# Designing a minibinder for a CGNR zinc finger protein

The target is a CGNR zinc finger domain-containing protein from Actinomycetes. Its site combines an acidic N-terminal stretch, neighboring helices and several loops, which a 70-residue minibinder meets mainly with three strands.

Target sequence: MIDEEELLLGVLNTAPLNGGHPEEHLTGERGADLARTLGGTGSPEELEQLRRVRDALQSLIRGRTETLGALQQVMDEVHMVGTVTPGGLSWSLAAPDDVRLAAQVIQAWSAVSQRLPGRLRACANEECNLYLIDHTRPGTAKWCSMATCGNRMKARAHAARRRSRSR

Starting binder: MAELRLRLYSARYDEEKGEYRGIGLFTDEDGDARVVRFRLPRMPDRRPFENAGELERAALEFAREWRRRQ

Structure prediction before any mutation:
Amino acid sequence: MIDEEELLLGVLNTAPLNGGHPEEHLTGERGADLARTLGGTGSPEELEQLRRVRDALQSLIRGRTETLGALQQVMDEVHMVGTVTPGGLSWSLAAPDDVRLAAQVIQAWSAVSQRLPGRLRACANEECNLYLIDHTRPGTAKWCSMATCGNRMKARAHAARRRSRSR
Amino acid sequence: MAELRLRLYSARYDEEKGEYRGIGLFTDEDGDARVVRFRLPRMPDRRPFENAGELERAALEFAREWRRRQ
């Protein structure tokens, strides 16, 4: 079973920027492979739902609430099933196969947000469309990955200095 | 020369198990890309990686080995 943070970030980080434009990773065989790795079916319909949920959650994390309706549309196809046992009442989620993973991403977002309030963030690098969950004790991490964004920024600055010297 | 790459979708340290784990996109020297779920088990001295570059390198080594077994 994949944990909630792996699932949530695994979907949130599937539209990294390339030359200032989002590069879509939830498409084709690569997207199907990723969805299956995350516990889904990998079907085109599932990928479409994942893209819709990803985009809506990215907007929410950045402070925009106009995308709540897109999340609600996914959850409209979902219901909870109660099972009575000698130990009590047990609840489970029921959803169509092509919707279930998208619904699980929404559940993961809710659980992570409640468990780690304020810790799910967009990378502070405006040339980056990646997301992080801050596990640092101070709670002040700003960048998706120090190596990923740090290395790119260092390499970019170094290349710019080399170009200016060759004029 | 051929460039091996691993783009991380997620990675985190699991304190309870003493391991890093995550999911990434491994691109080999031919440009073929595959999703890899990696786990970097406990080091003998239990040290976490000293820097993020070390983590990326270790995850890339895991992905290279995983690819060979396919």

All structures and outcomes here come from computation, and none from experiment. Each design is made from and compared with the working design, the best so far, and replaces it only if predicted to bind better. Mutations are always in the binder.

## The third strand and the acidic patch

Does the V35P design show enhanced predicted affinity over the starting binder? Yes, and it becomes the working design. Binder Val35, in the third strand, rests against target Asp33, Leu34 and Thr37. Proline keeps that packing but gives up a backbone hydrogen bond to Asp33. Binder Ile23 now reaches target Leu38, and binder Ala33 reaches target Arg30, so a closer overall fit may outweigh the lost bond.

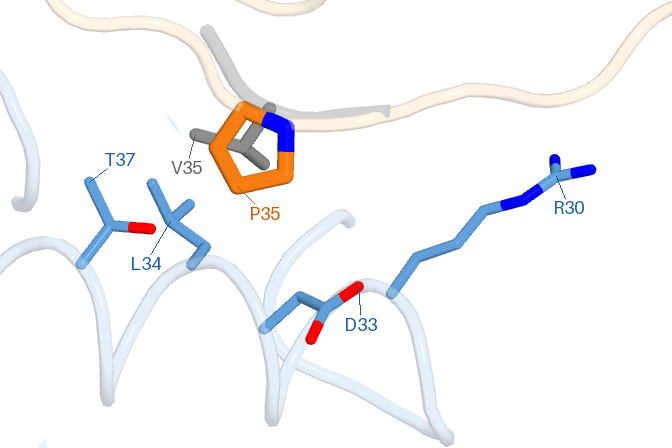
V35P beside target Arg30, Asp33, Leu34 and Thr37, with the old side chain gray, the new one orange and target residues blue. Dashes in these pictures mark polar contacts in a single prediction; the text follows the consensus of the predictions, so the two can differ.

What do A33V and E56D do to the modelled strength of the complex? They weaken it greatly. Binder Ala33 lies against target Arg30, and Glu56, in the binder's helix, against target Ala147. With a branched side chain at the first position and a shorter acid at the second, no reliable binding arrangement emerges, and neither mutation can be singled out.

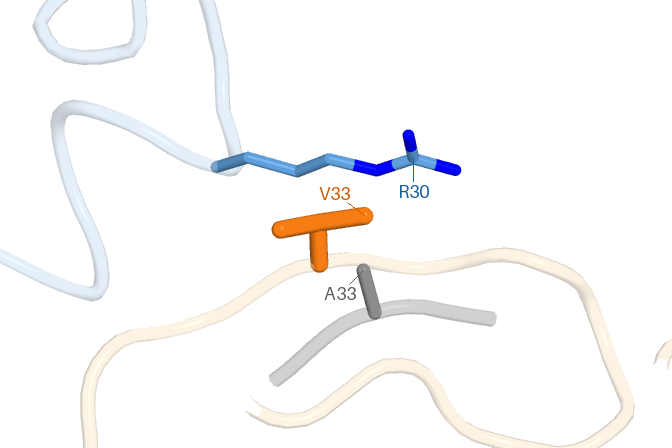
A33V overlaid on the earlier design's pose, near target Arg30.

Weaker or stronger, by prediction: the binder with R39E and E56S? Weaker. Arg39, in the binder's third strand, loses its salt bridge to target Glu6, and the small serine loses the contact with target Ala147. The binder shifts, its Arg21 trading target Asp3 for Glu6 and its Ala33 leaving target Arg30.

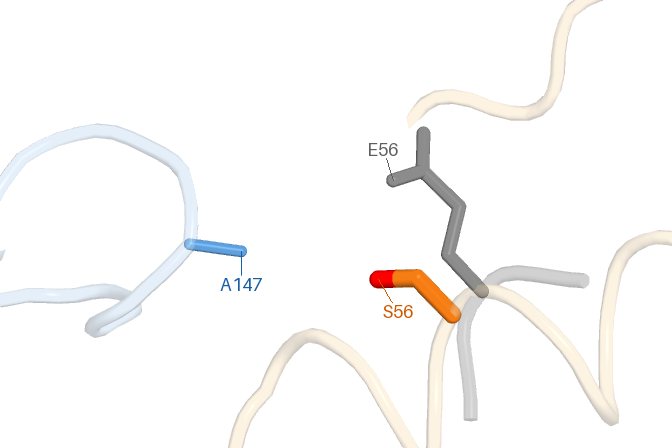
E56S near target Ala147.

Would L8I, R21Q and R39T hurt the binder's expected grip? Yes, they would weaken it. Binder position 8 has no lasting contact as leucine or isoleucine. Neutral glutamine and threonine, however, give up the salt bridges from binder Arg21 to target Asp3 and from binder Arg39 to target Glu6. Removing positive charge opposite these acids is the likeliest cause.

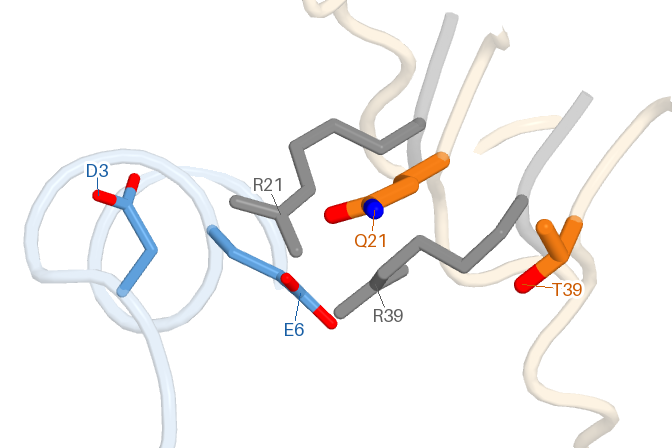
R21Q and R39T opposite target Asp3 and Glu6.

How would binding shift if the binder took on R39E alone? It is predicted to weaken. The salt bridge to target Glu6 disappears, and although binder Arg21 picks up that partner, it evidently does not compensate. This single mutation shows that position 39 matters, probably because an acid there replaces attraction with repulsion.

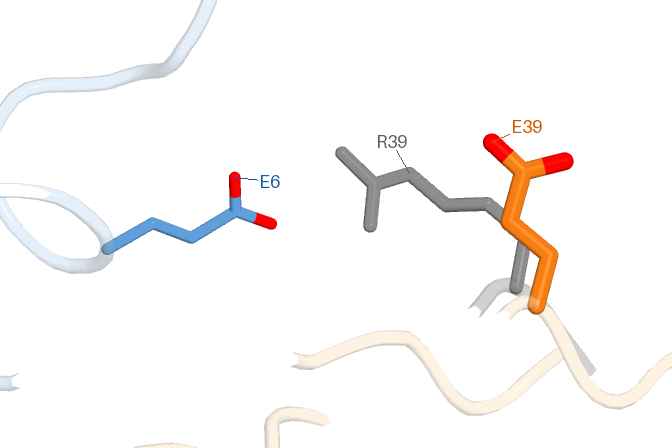
R39E near target Glu6.

True or false: with R21E and I23V, the binder is no longer expected to bind as well as the working design. True, and by a wide margin. In the binder's second strand, Arg21 pairs with target Asp3, while Ile23 leans on target Glu6 and Leu38. The mutant finds no dependable pose. Reversing a charge beside the acidic patch seems more disruptive than trimming a methyl group, though both happen together.

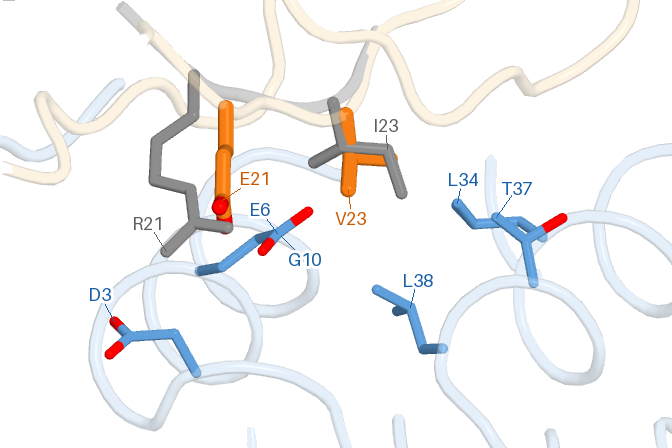
R21E and I23V among target Asp3, Glu6, Leu34 and Leu38.

## The first strand and its surroundings

Does the design with Y9L and A33D show enhanced predicted affinity? No, diminished. Tyr9, in the binder's first strand, nestles among target Asn13, Thr14, His25 and Leu34 and hydrogen-bonds to His25. Leucine keeps the backbone bond to Asn13 and the contact with Leu34 but no longer reaches Thr14 or His25. Binder Asp33 touches target Arg30 without forming a salt bridge, and binder Arg21 lets go of target Asp3. The missing ring and hydroxyl plausibly account for much of the loss.

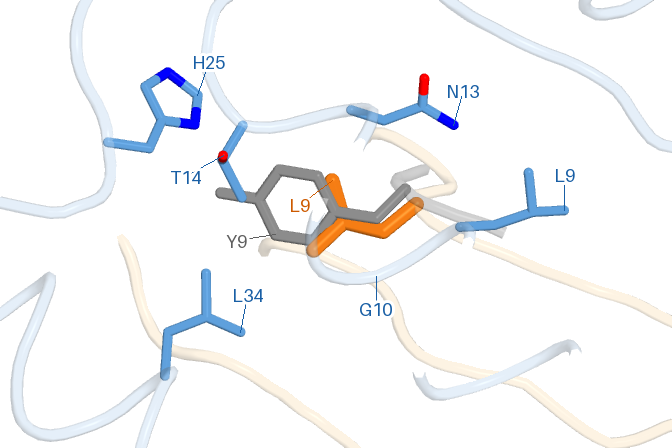
Y9L among target Asn13, Thr14, His25 and Leu34.

What do R7F and R37L do to the modelled strength of the complex? They strengthen it, and both pass into the working design. Binder Arg7 touches only target Pro16, whereas phenylalanine also reaches His25 and Leu130, ring-shaped and nonpolar surfaces that suit an aromatic side chain. Binder Leu37 keeps the arginine's contact with target Thr37 but drops those with Ile2 and Glu6. As the pose shifts, binder Arg21 gains a salt bridge to Glu6. The broader packing of Phe7 is a likely contributor, but it is not tested alone.

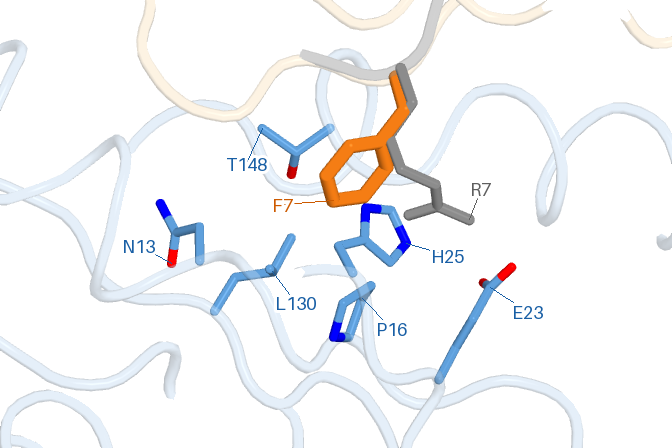
R7F beside target Pro16, His25 and Leu130.

Weaker or stronger, by prediction: the binder with P48V and F49L? Neither, so the working design stands. Both positions lie in a binder loop with no sustained target contact before or after. A new contact between binder Ile23 and target Ile2 makes no evident difference.

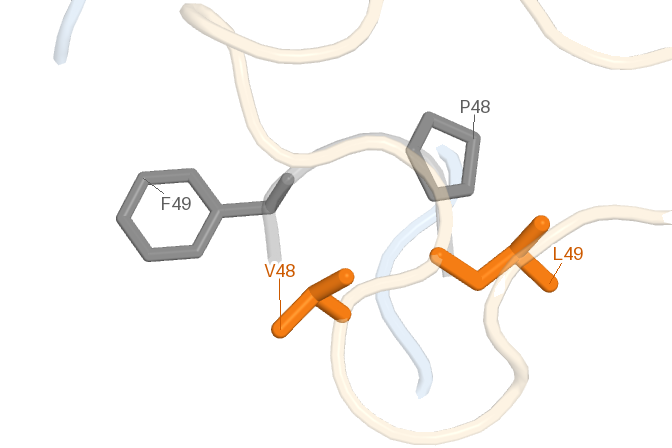
P48V and F49L, with the old binder overlaid on the new pose and no target residue near enough to draw.

Would Y9R hurt the binder's expected grip? Yes, severely. The packing of binder Tyr9 and its hydrogen bonds to target Asn13 and His25 give way to a complex with no trustworthy pose. A flexible, charged arginine seems a poor substitute for a flat ring in this partly nonpolar spot, and here no other mutation shares the blame.

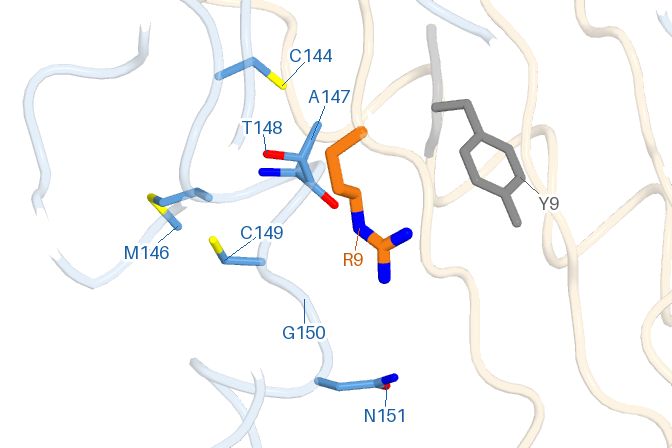
Y9R overlaid on the earlier design's pose, with target Met146, Ala147, Thr148 and their neighbors.

How would binding shift if the binder took on A11P and L37I? It is predicted to weaken sharply. Binder Ala11 has no regular target partner, binder Leu37 rests on target Thr37, and the mutant has no convincing pose. The contacts explain little, although proline may distort the first strand by removing a backbone NH.

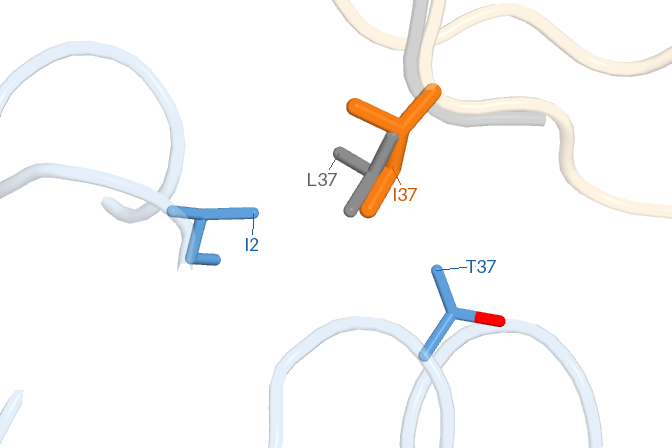
L37I near target Ile2 and Thr37.

True or false: with F7V and L37G, the binder is no longer expected to bind as well as the working design. True, it falls far behind. Binder Val7 retains only target His25, losing Pro16 and Leu130, and glycine has no side chain to lay against target Thr37. The pose shifts, breaking the salt bridges from binder Arg21 to target Asp3 and binder Arg39 to target Glu6. New contacts elsewhere apparently cannot offset shrinking both side chains.

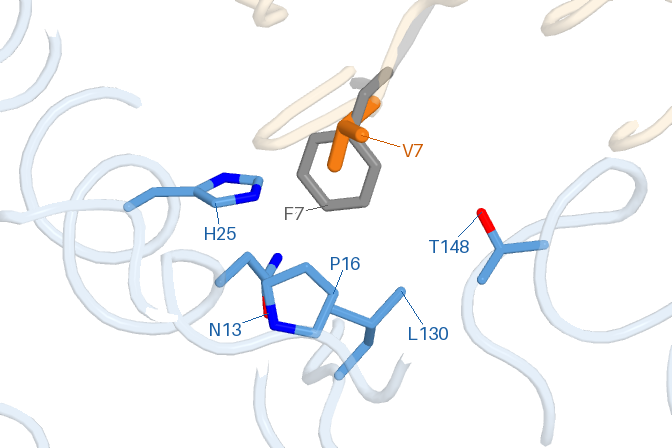
F7V beside target Pro16, His25 and Leu130.

## Across the binder's sheet

Does the design with L4P, I23V and A33E show enhanced predicted affinity? Yes, and all three mutations carry forward. Binder Ala33 by now only grazes target Arg30, while glutamate lies along it and forms a salt bridge, which the shorter aspartate did not. Binder Val23 preserves the contacts with target Glu6 and Leu38, and Pro4 sits in a loop off the interface. In the shifted pose, binder Tyr9 also meets target Gly10. The salt bridge is an appealing explanation, though the credit cannot be divided. Valine's acceptability here also points to R21E in the earlier pairing.

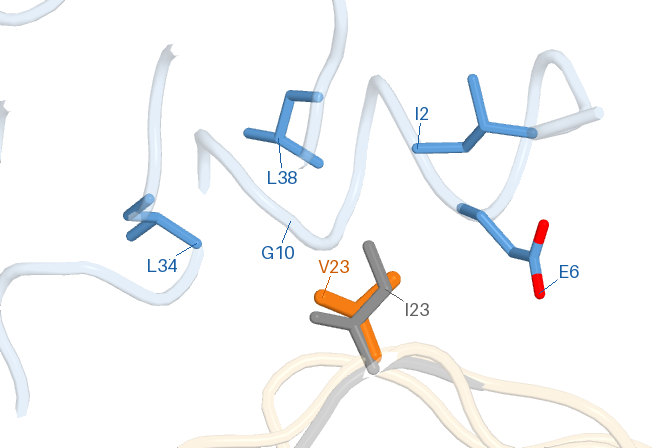
I23V among target Glu6, Leu34 and Leu38.

What do F7M, L8I and G22Y do to the modelled strength of the complex? They weaken it markedly. Binder Met7 touches target Pro16 and Leu130 but not His25. Binder Leu8, which has come to rest on target Met146, loses that contact as isoleucine. Tyrosine at binder position 22 forfeits glycine's backbone hydrogen bond to target Glu6, and neighboring Val23 parts from target Leu38, suggesting that bulk disturbs the second strand's fit.

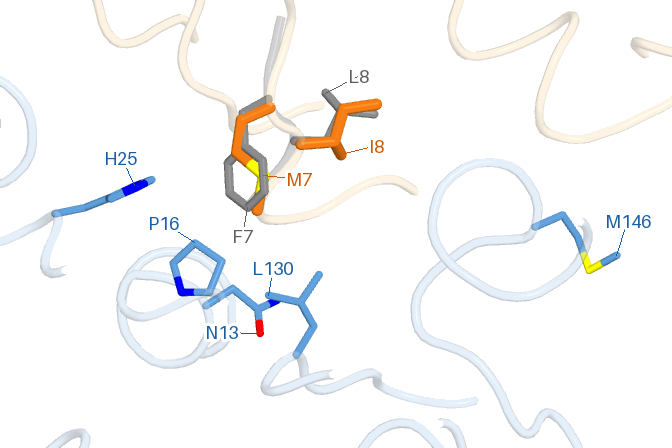
F7M and L8I near target Pro16, His25, Leu130 and Met146.

Weaker or stronger, by prediction: the binder with G22P, R34Q and E56S? Much weaker, with no credible pose. Binder Arg34 only brushes target Asp33, as binder Glu56 does target Met146 and Ala147. Suspicion therefore falls on binder Gly22, whose backbone bond to target Glu6 proline is poorly equipped to keep, but this remains an inference.

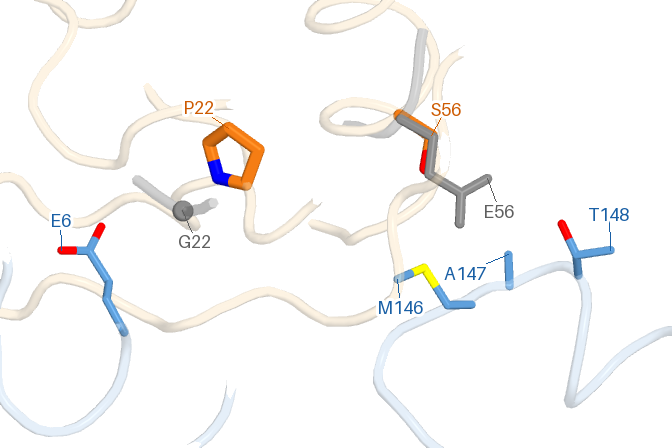
G22P and E56S overlaid on the earlier design's pose, with target Glu6, Met146 and Ala147.

Would S10F and L25D hurt the binder's expected grip? Yes, badly. Binder Phe10 adds target Glu6 to serine's contact with Leu9, and binder Asp25 turns leucine's packing against target Arg30 into a salt bridge. Yet binder Gly22 loses its bond to Glu6, while binder Tyr9 and Arg12 slip off target Gly10 and Glu5. Local gains can cost more than they bring, perhaps here because the large ring holds the surfaces apart.

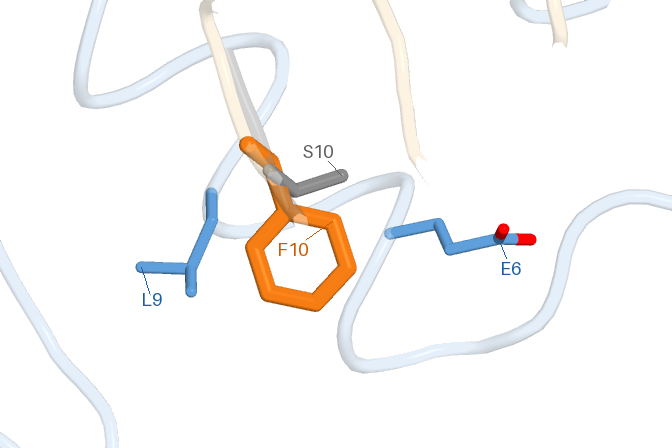
S10F beside target Glu6 and Leu9.

## The binder's helix and loops

How would binding shift if the binder took on E56N? It is predicted to stay about the same, and the working design remains. Asparagine loses glutamate's faint contact with target Met146 and Ala147, while binder Phe7 regains target Leu130. Position 56 seems to contribute little in this design.

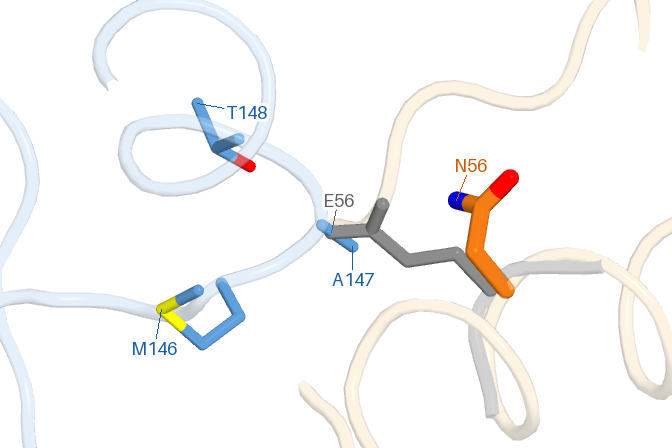
E56N near target Met146, Ala147 and Thr148.

True or false: with E3P and R47P, the binder is no longer expected to bind as well as the working design. False, it is predicted to bind better, and both mutations are kept. Neither loop position holds a target contact before or after, but binder Glu56 now settles against target Ala147 and hydrogen-bonds to its backbone. The prolines may stiffen the loops, though the contacts do not establish that.

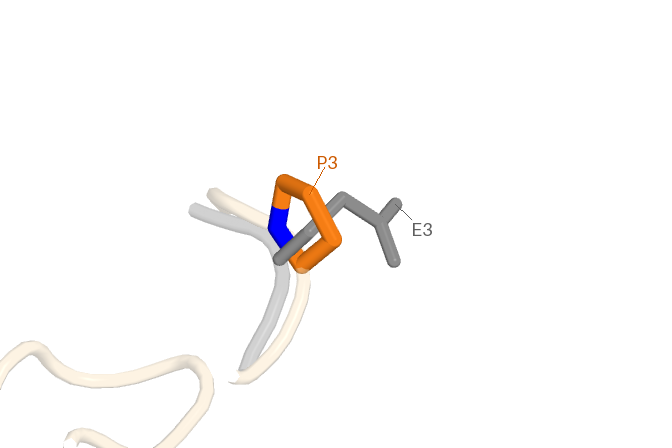
E3P, with no target residue near enough to draw.

## What the target wants

That design is the best overall. It carries E3P, L4P, R7F, I23V, A33E, V35P, R37L and R47P, has a confidently modelled interface, and is predicted to bind far better than the starting binder.

Final binder: MAPPRLFLYSARYDEEKGEYRGVGLFTDEDGDERPVLFRLPRMPDRPPFENAGELERAALEFAREWRRRQ

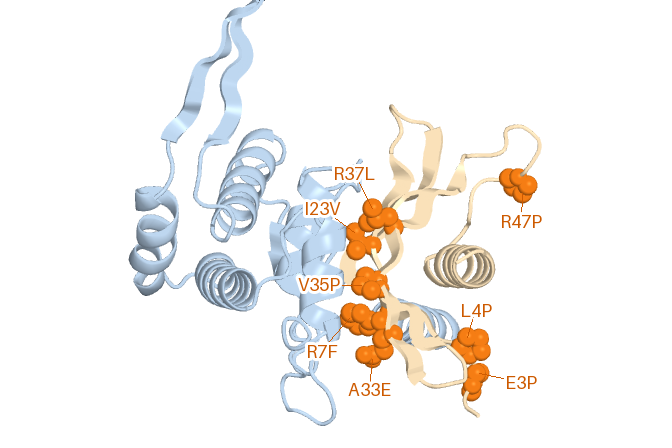
The final complex, with the target pale blue, the binder pale orange and side chains that differ from the start as orange spheres.

The predictions favor aromatic rings on the binder's first strand: Tyr9 among target Asn13, Thr14, His25 and Leu34, and Phe7 against target Pro16, His25 and Leu130. They also favor positive charge facing the target's acidic N-terminus, with binder Arg21 and Arg39 pairing with Asp3 and Glu6, and binder Arg12 with Asp3 and Glu5.

Around these, the preferred designs keep binder Ser10 and Gly22 small, with the glycine backbone bonded to target Glu6. They place nonpolar Val23, Pro35 and Leu37 along the target helix bearing Leu34, Thr37 and Leu38, and meet target Arg30 with binder Leu25 and Glu33. Much of this evidence comes from combined mutations, so individual roles are tentative.

The predictions argue most directly against arginine at binder position 9 and an acid at 39. They also discourage removing the charge at 21, losing the ring at 7, adding bulk at 10 or 22, and placing proline at 11 or 22, even though proline is welcome at 35 and in some loops.